# Reading a nanobody interface on HypA, one swap at a time

The surface covered by this nanobody lay on bacterial HypA, a hydrogenase maturation factor. It ran from a helix at the start of the chain across neighbouring strands and loops, mixing hydrophobic side chains with charged ones.

Target sequence: MHEGSIAQNLLAIALEKAKEYKANTITLIRIKVGEFAGVNQAALEFAFDNFSQGTIAEKASLKIISSPLLGKCRKCDEVFKIKKDNFKCSKCYSLEIDIISGEDLYIEDIEIE

Starting nanobody (VHH): QVQLVESGGGMVQPGGSLRLSCAASGFTFLFHTMSWVRRAPGKGPEWVSSISGLGGTTLYADSVKGRFTISRDNAKNTLYLQMNSLKPEDTALYYCAKGLRYGYGGGGDWGQGTQVTVSS

In silico complex, binder last:
């Protein structure tokens, strides 16, 4: 059910972009799904197939790319994978970090004809 | 334009409760992790809690675990923080922020804040 809301929003964005470019069909939607987002890929694919019926995205491939949860230390600039909800820098143990990957979901690109 | 508007702050006695709200617009809310950050008088920003876009994963600072609950209503584009068993040290300006954790001077989007004051 939660993945249904994601699928509806992805489809709406894709259709709006396709209309902007006056496309006849959407052939691919590529998304990045962050590790923290916690999306069930099979459920998302199922929901997308259901909502895309009767649209120009009906036969589009939905390609889902996982992105790892990465932090960058503001103190020492170390880039590290965040594990088990431990947000300390792996090198200097600072809590002053930026999240640079893996927190969100977004559309990477859309292929059209 | 990302807009985040916090509300629900106020004055409360120790042990009391408050529920903060944050109205979000200008982005696809359910795609994004959201956080609460607070700034106590004379102190820098302190991360409080975060919630994933679907709400399935929540994180809390040790100082608020068991007392605060983060939640979201993706149909209303609204983030919440239920604060129970409030203590004087929870007194702060509370900000809603887009993203998992905002530390020092992060270029994240956040609102103007809502004041929570806990005193006898």
């Amino acid at each position: 059910m939660h993945e249904g809301s994601i699928a509806q929003n992805l489809l709406a964005i894709a259709l709006e972009k396709a209309k902007e470019y006056k496309a006849n069909t959407i052939t691919l939607i590529r998304i990045k799904v962050g590790e923290f987002a916690g999306v069930n890929q099979a459920a998302l694919e199922f929901a997308f197939d259901n909502f895309s019926q009767g649209t120009i995205a009906e036969k589009a491939s939905l390609k889902i790319i996982s992105s790892p949860l990465l932090g960058k230390c503001r103190k020492c600039d170390e880039v590290f994978k965040i594990k088990k909800d431990n947000f300390k820098c792996s090198k200097c143990y600072s809590l002053e970090i930026d999240i640079i990957s893996g927190e969100d979901l977004y559309i990477e690109d859309i292929e059209i004809e | 334009q990302v807009q985040l508007v916090e509300s629900g702050g106020g004055m409360v006695q120790p042990g009391g409760s408050l529920r903060l709200s944050c109205a979000a617009s200008g982005f696809t809310f359910l795609f994004h992790t959201m956080s609460w950050v607070r700034r106590a008088p004379g102190k820098g920003p302190e991360w409080v809690s975060s919630i994933s876009g679907l709400g399935g994963t929540t994180l809390y600072a040790d100082s608020v675990k068991g007392r605060f609950t983060i939640s979201r209503d993706n149909a209303k584009n609204t983030l919440y923080l239920q604060m129970n068993s409030l203590k004087p040290e929870d007194t702060a300006l509370y900000y809603c922020a887009k993203g998992l954790r905002y530390g020092y001077g992060g270029g994240g989007d956040w609102g103007q804040g809502t004041q929570v004051t806990v005193s006898s």

All structures and effects described here came from computation, and none was measured in an experiment. Residues are numbered sequentially along each chain, without an antibody numbering scheme.

At the start, the binder's CDR1 loop lay against the target's first helix and its E103 to L105 stretch. CDR2 covered target H2, I6 and F36, while CDR3 reached target L69, F87 and I99. Each mutant in this ranked series was made from the current lead and compared with it, beginning with the starting nanobody.

## 1. I51->T

The CDR2 swap I51->T was predicted to be tolerated. Isoleucine and threonine both only grazed target F36, so there was probably little packing to lose. A backbone hydrogen bond from binder Y104 to target R74 disappeared without evident cost. The swap was not kept.

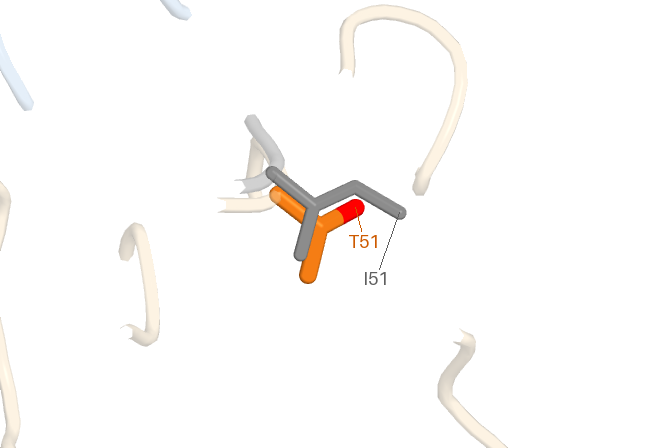
I51->T is shown with the old side chain in gray and the new in orange; target residues, blue in close-ups, are too distant to appear here. Each close-up shows one of several predicted models, with close polar atoms joined by dashes; only those that persist from model to model count as bonds in the text.

## 2. L100->K

Predicted affinity decreased sharply with L100->K in CDR3. Leucine had nestled among target F36, L69, F87, I99 and E103, with its backbone hydrogen-bonded to E103. The mutant could not be placed reliably on the target, plausibly because a charged side chain is costly to bury in a largely hydrophobic pocket.

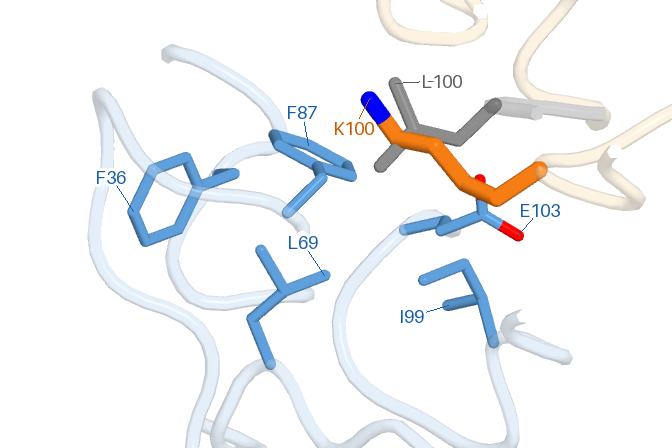
L100->K is shown among target F36, L69, F87, I99 and E103.

## 3. F31->H

F31->H, in CDR1, was predicted to be severely damaging. Phenylalanine had rested against target N9, L10, I13 and L105 and shared a backbone hydrogen bond with L105. No dependable binding geometry emerged for the mutant. Histidine's smaller, more polar ring probably suited this greasy patch poorly.

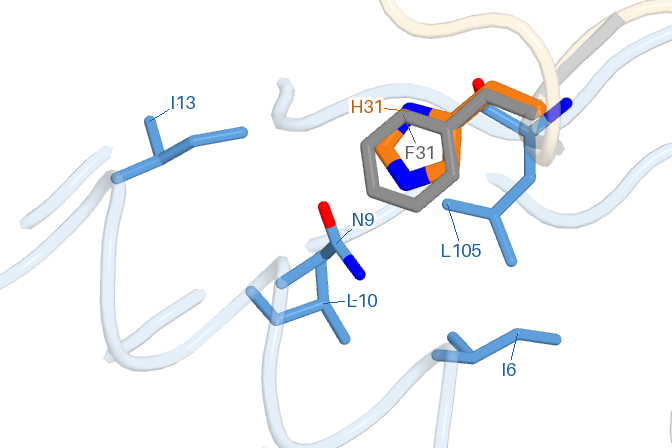
F31->H is laid onto the earlier design's pose, beside target I6, N9, L10, I13 and L105.

## 4. L100->Y

The L100->Y mutant was expected to be a much weaker binder. Its placement was uncertain, so the explanation is an inference: the pocket that leucine filled between target F36, L69, F87 and I99 may have lacked both room for the ring and a partner for its hydroxyl.

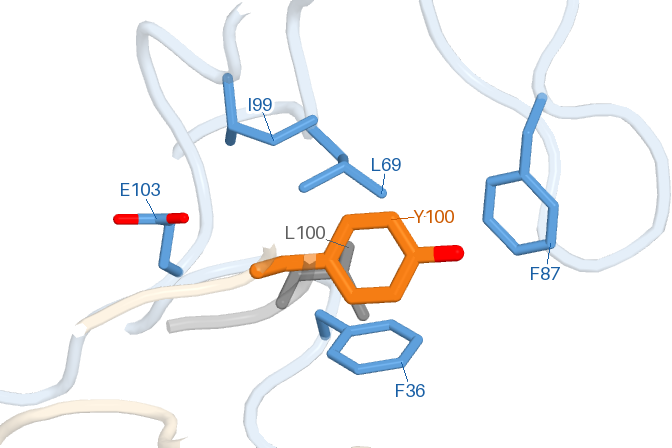
Target F36, L69, F87, I99 and E103 surround L100->Y.

## 5. L54->I

Computed binding held steady after L54->I in CDR2. Both isomers lay against target H2 and I6, suggesting that this contact accepted either branching pattern. The bond from binder Y104 to target R74 was again lost, and the current lead stayed the same.

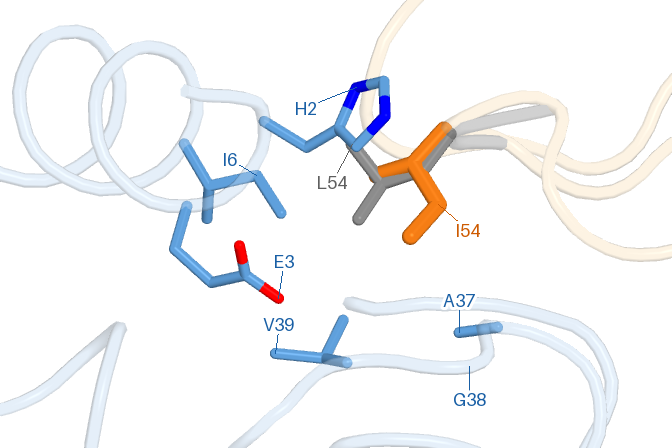
L54->I is shown near target H2, I6, A37 and V39.

## 6. G103->P

With G103->P in CDR3, the modelled interface neither improved nor deteriorated. Glycine had merely brushed target R74, and proline made no consistent target contact. The loop apparently accepted a stiffer backbone here, but the swap was not carried forward.

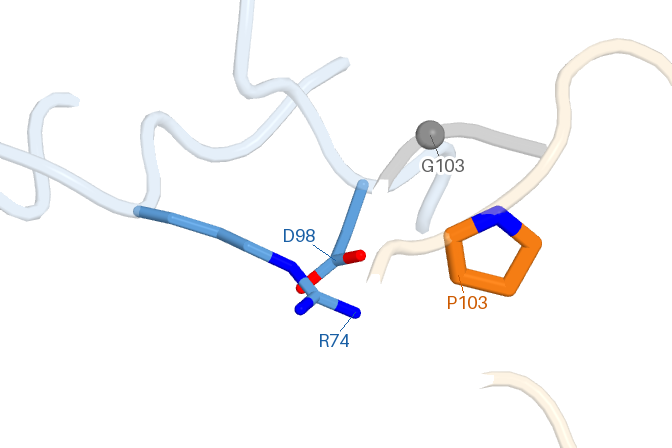
G103->P appears with target R74 and D98.

## 7. L100->F

Computed binding went down with L100->F. Leucine's contacts around target F36 and I99 gave way to an uncertain arrangement. The penalty was milder than for lysine or tyrosine, which suggests that staying nonpolar helped, although a rigid ring still fitted less well than leucine.

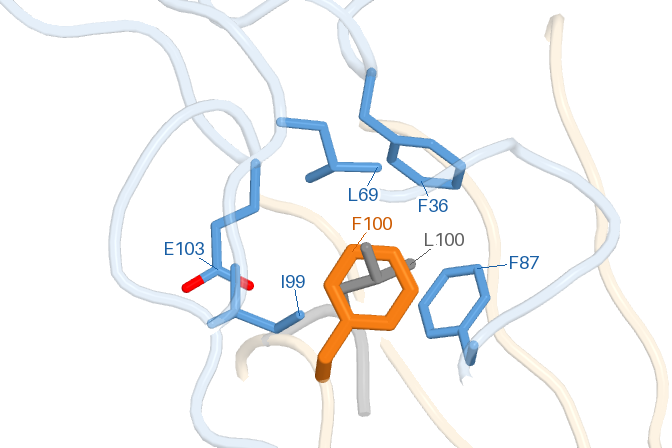
L100->F is drawn with target F36, L69, F87, I99 and E103.

## 8. G106->Q

G106->Q in CDR3 left predicted affinity about the same. Glycine had scarcely reached target R74, whereas glutamine formed a hydrogen bond to target D98. Meanwhile, binder Y104 lost its backbone bond to target R74, so gain and loss may have cancelled. The current lead was retained.

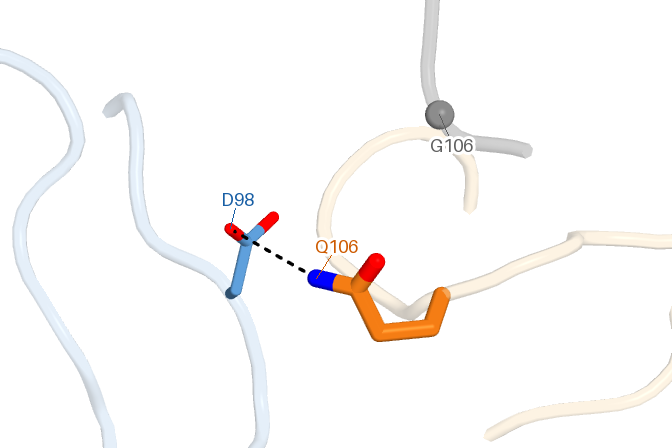
G106->Q is shown beside target D98, with the old binder laid onto the new pose.

## 9. H32->K

The modelled interface deteriorated with H32->K in CDR1. Histidine had both leaned on target D104 and hydrogen-bonded to it, and the mutant had no reliable docking arrangement. Lysine can look attractive beside an aspartate, but its long, flexible chain probably could not reproduce the ring's geometry.

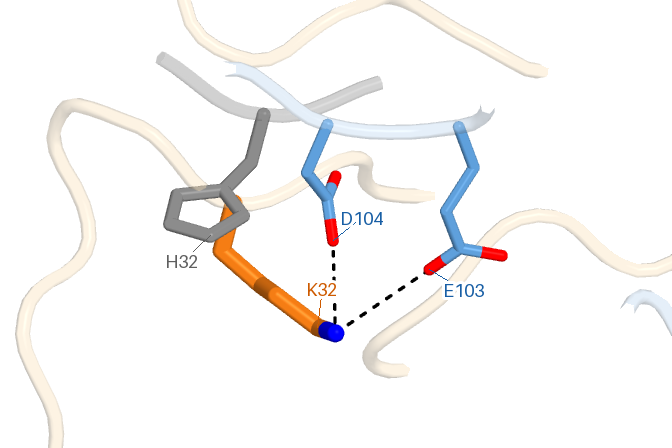
H32->K is shown next to target E103 and D104.

## 10. T57->I

T57->I in CDR2 was predicted to be neutral and was not kept. Both residues sat against target F36. Their shared beta-branched shape seemed sufficient for that contact, with or without a hydroxyl.

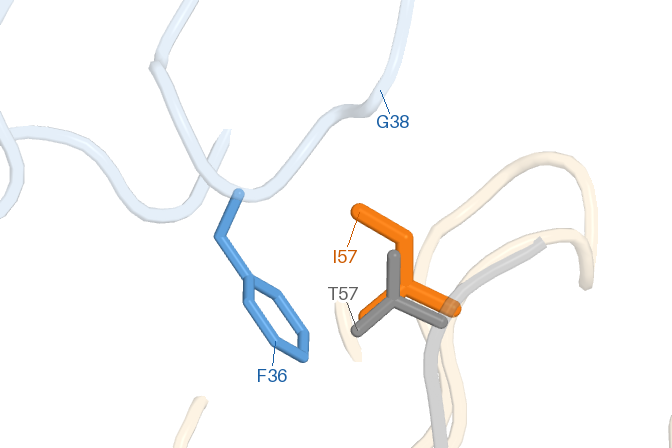
T57->I appears alongside target F36 and G38.

## 11. R101->I

The CDR3 swap R101->I was expected to give a weaker binder. Arginine had lain against target F87, and the mutant's contacts could not be assigned with confidence. Isoleucine may have lacked the reach or the flat face needed to meet that ring, despite being more hydrophobic.

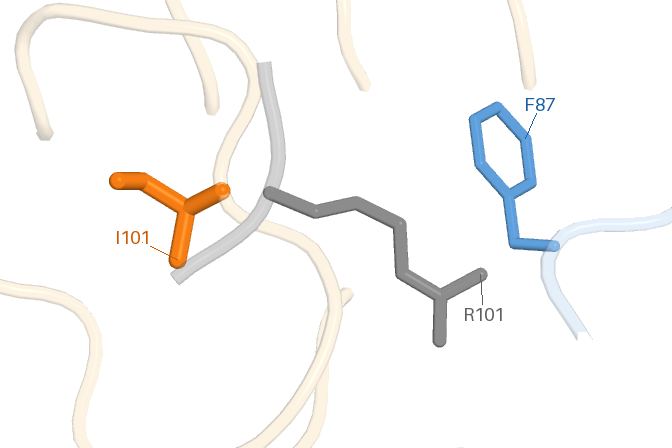
R101->I is drawn with target F87.

## 12. F31->W

Computed binding went down steeply with F31->W. Phenylalanine had fitted between the target's first helix and L105, but no trustworthy complex emerged with tryptophan. Taken with the histidine mutant, this suggested that the site needed a ring of a particular size and polarity.

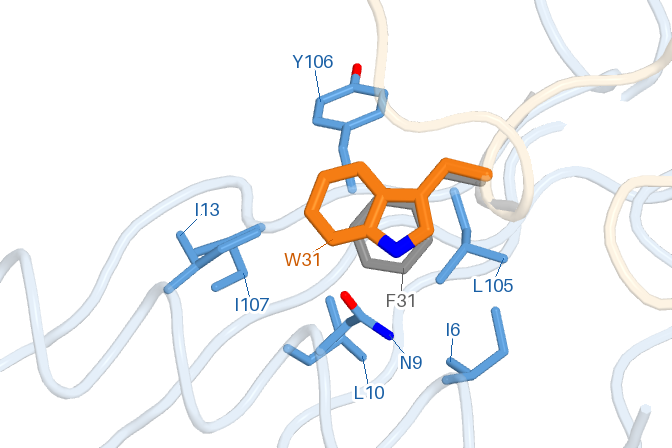
F31->W is shown among target I6, N9, L10, I13, L105, Y106 and I107.

## 13. T33->A

Predicted affinity increased with T33->A in CDR1. Alanine preserved both the packing against target F36 and the backbone hydrogen bond to target D104, while giving up threonine's bond to the backbone of target E103. The contacts alone did not explain the gain, though a smaller side chain may have eased a tight fit. This mutant became the current lead.

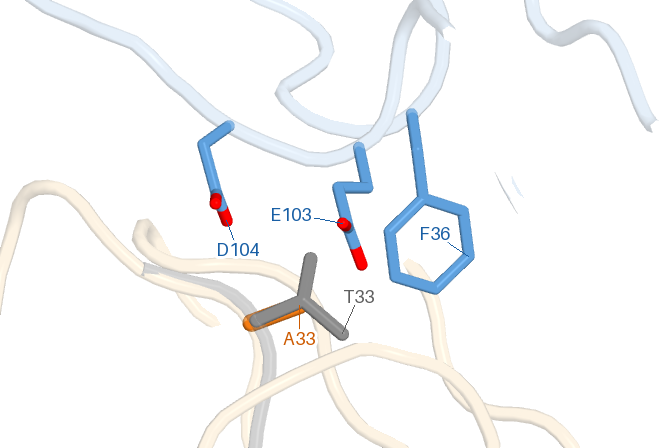
T33->A is shown with target F36, E103 and D104.

## 14. F31->V

On the lead carrying A33, F31->V was predicted to be highly damaging. Phenylalanine had contacted target I6, N9, L10, I13 and L105, whereas the mutant's position on the target remained unresolved. Valine is hydrophobic too, but was probably too short to span the patch.

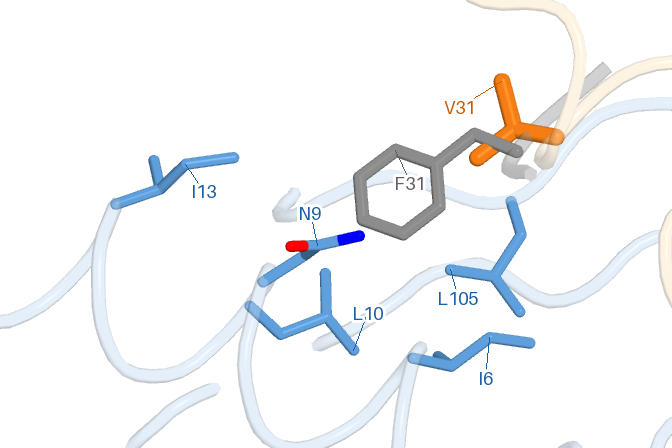
F31->V appears among target I6, N9, L10, I13 and L105.

## 15. A33->M

The modelled interface deteriorated greatly with A33->M. Alanine had sat against target F36 with its backbone bonded to target D104, and the mutant could not be positioned with confidence. A long side chain in that gap would plausibly push CDR1 away, consistent with alanine outranking threonine.

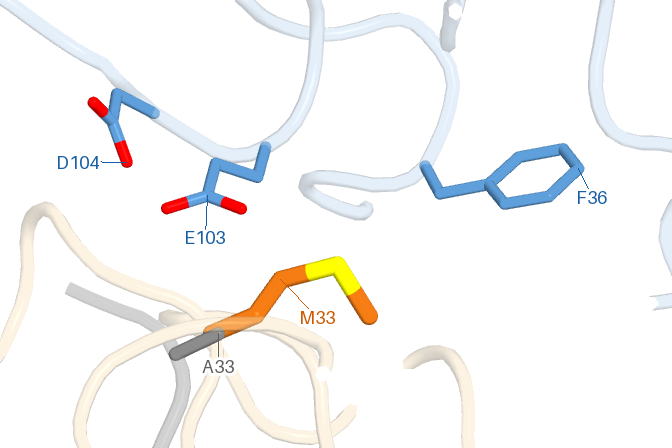
A33->M is drawn beside target F36, E103 and D104.

## 16. R101->Y

R101->Y was predicted to be strongly advantageous. In the current lead, arginine made only glancing contact with target L95. Tyrosine packed against target F87, I97 and I99 and hydrogen-bonded to the backbone of target L95. A flat ring with a polar tip seemed to serve this site in a way that neither arginine nor isoleucine could.

Elsewhere, binder W47 gained contact with target F87 and binder L59 with target K84, while binder L30 lost contact with target S5. Binder D62 also came close to the like-charged target D85. The result may partly reflect these wider shifts. The mutant, carrying A33 and Y101, became the current lead.

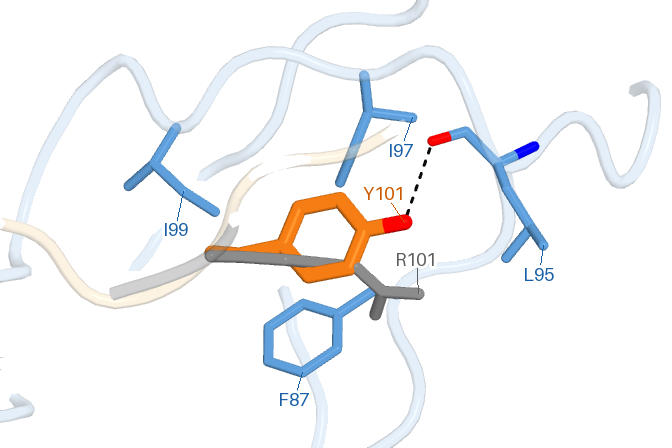
R101->Y is shown with target F87, L95, I97 and I99.

## 17. T28->I

Predicted affinity was essentially unchanged by T28->I in CDR1. Threonine had skimmed target N9 and I13, while isoleucine settled against I13, and binder G105 gained a backbone hydrogen bond to target R74. These additions were perhaps too peripheral to matter, and the swap was not adopted.

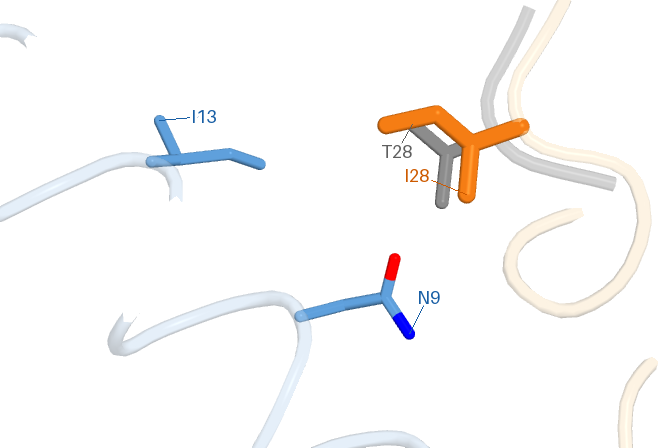
T28->I appears beside target N9 and I13.

## 18. F31->V

Repeated on the lead carrying A33 and Y101, F31->V was again expected to give a far weaker binder. Valine only brushed target I6, N9, L10, D104 and L105, losing phenylalanine's close packing and the backbone bond to L105. The added CDR3 contacts apparently could not compensate.

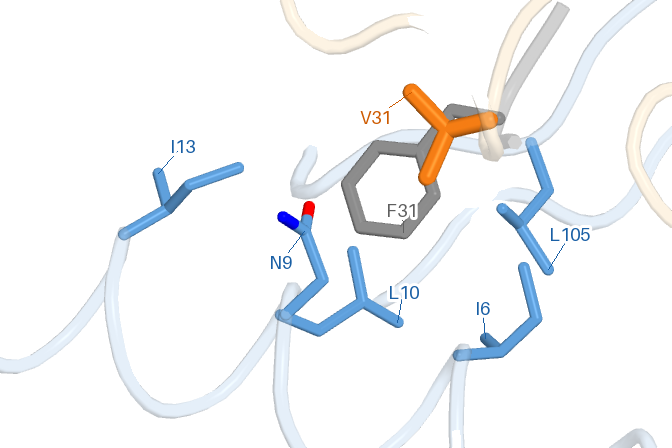
F31->V is shown against target I6, N9, L10, I13 and L105.

## The resulting design

The best design overall combined T33->A and R101->Y. It was expected to be a much stronger binder than the starting nanobody, although confidence in its modelled interface was only moderate.

Final sequence: QVQLVESGGGMVQPGGSLRLSCAASGFTFLFHAMSWVRRAPGKGPEWVSSISGLGGTTLYADSVKGRFTISRDNAKNTLYLQMNSLKPEDTALYYCAKGLYYGYGGGGDWGQGTQVTVSS

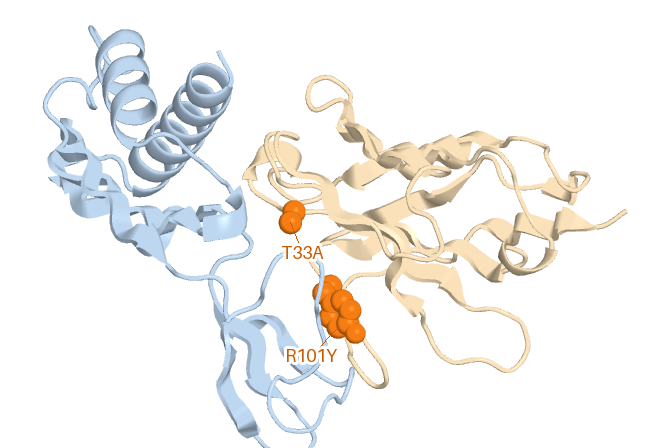
The whole final complex is shown with the target in pale blue, the binder in pale orange and the side chains from T33->A and R101->Y as orange spheres.

## What this target wants from a binder

In CDR1, the predictions favored phenylalanine at binder position 31 against the target's first helix and L105, histidine at 32 beside target D104, and a small alanine at 33 next to target F36. In CDR3, they favored leucine at 100 in the pocket lined by target F36, L69, F87 and I99. Tyrosine was preferred at 101, where it combined hydrophobic packing with a hydrogen bond to the target's backbone.

The swaps tried at binder positions 28, 51, 54, 57, 103 and 106 made little predicted difference, even when they added a contact. The predictions argued against a shorter, bulkier or more polar residue at 31, lysine at 32, a long side chain at 33, lysine or an aromatic ring at 100, and isoleucine at 101. At these positions, they favored a close match of shape and polarity over extra size or hydrophobicity alone.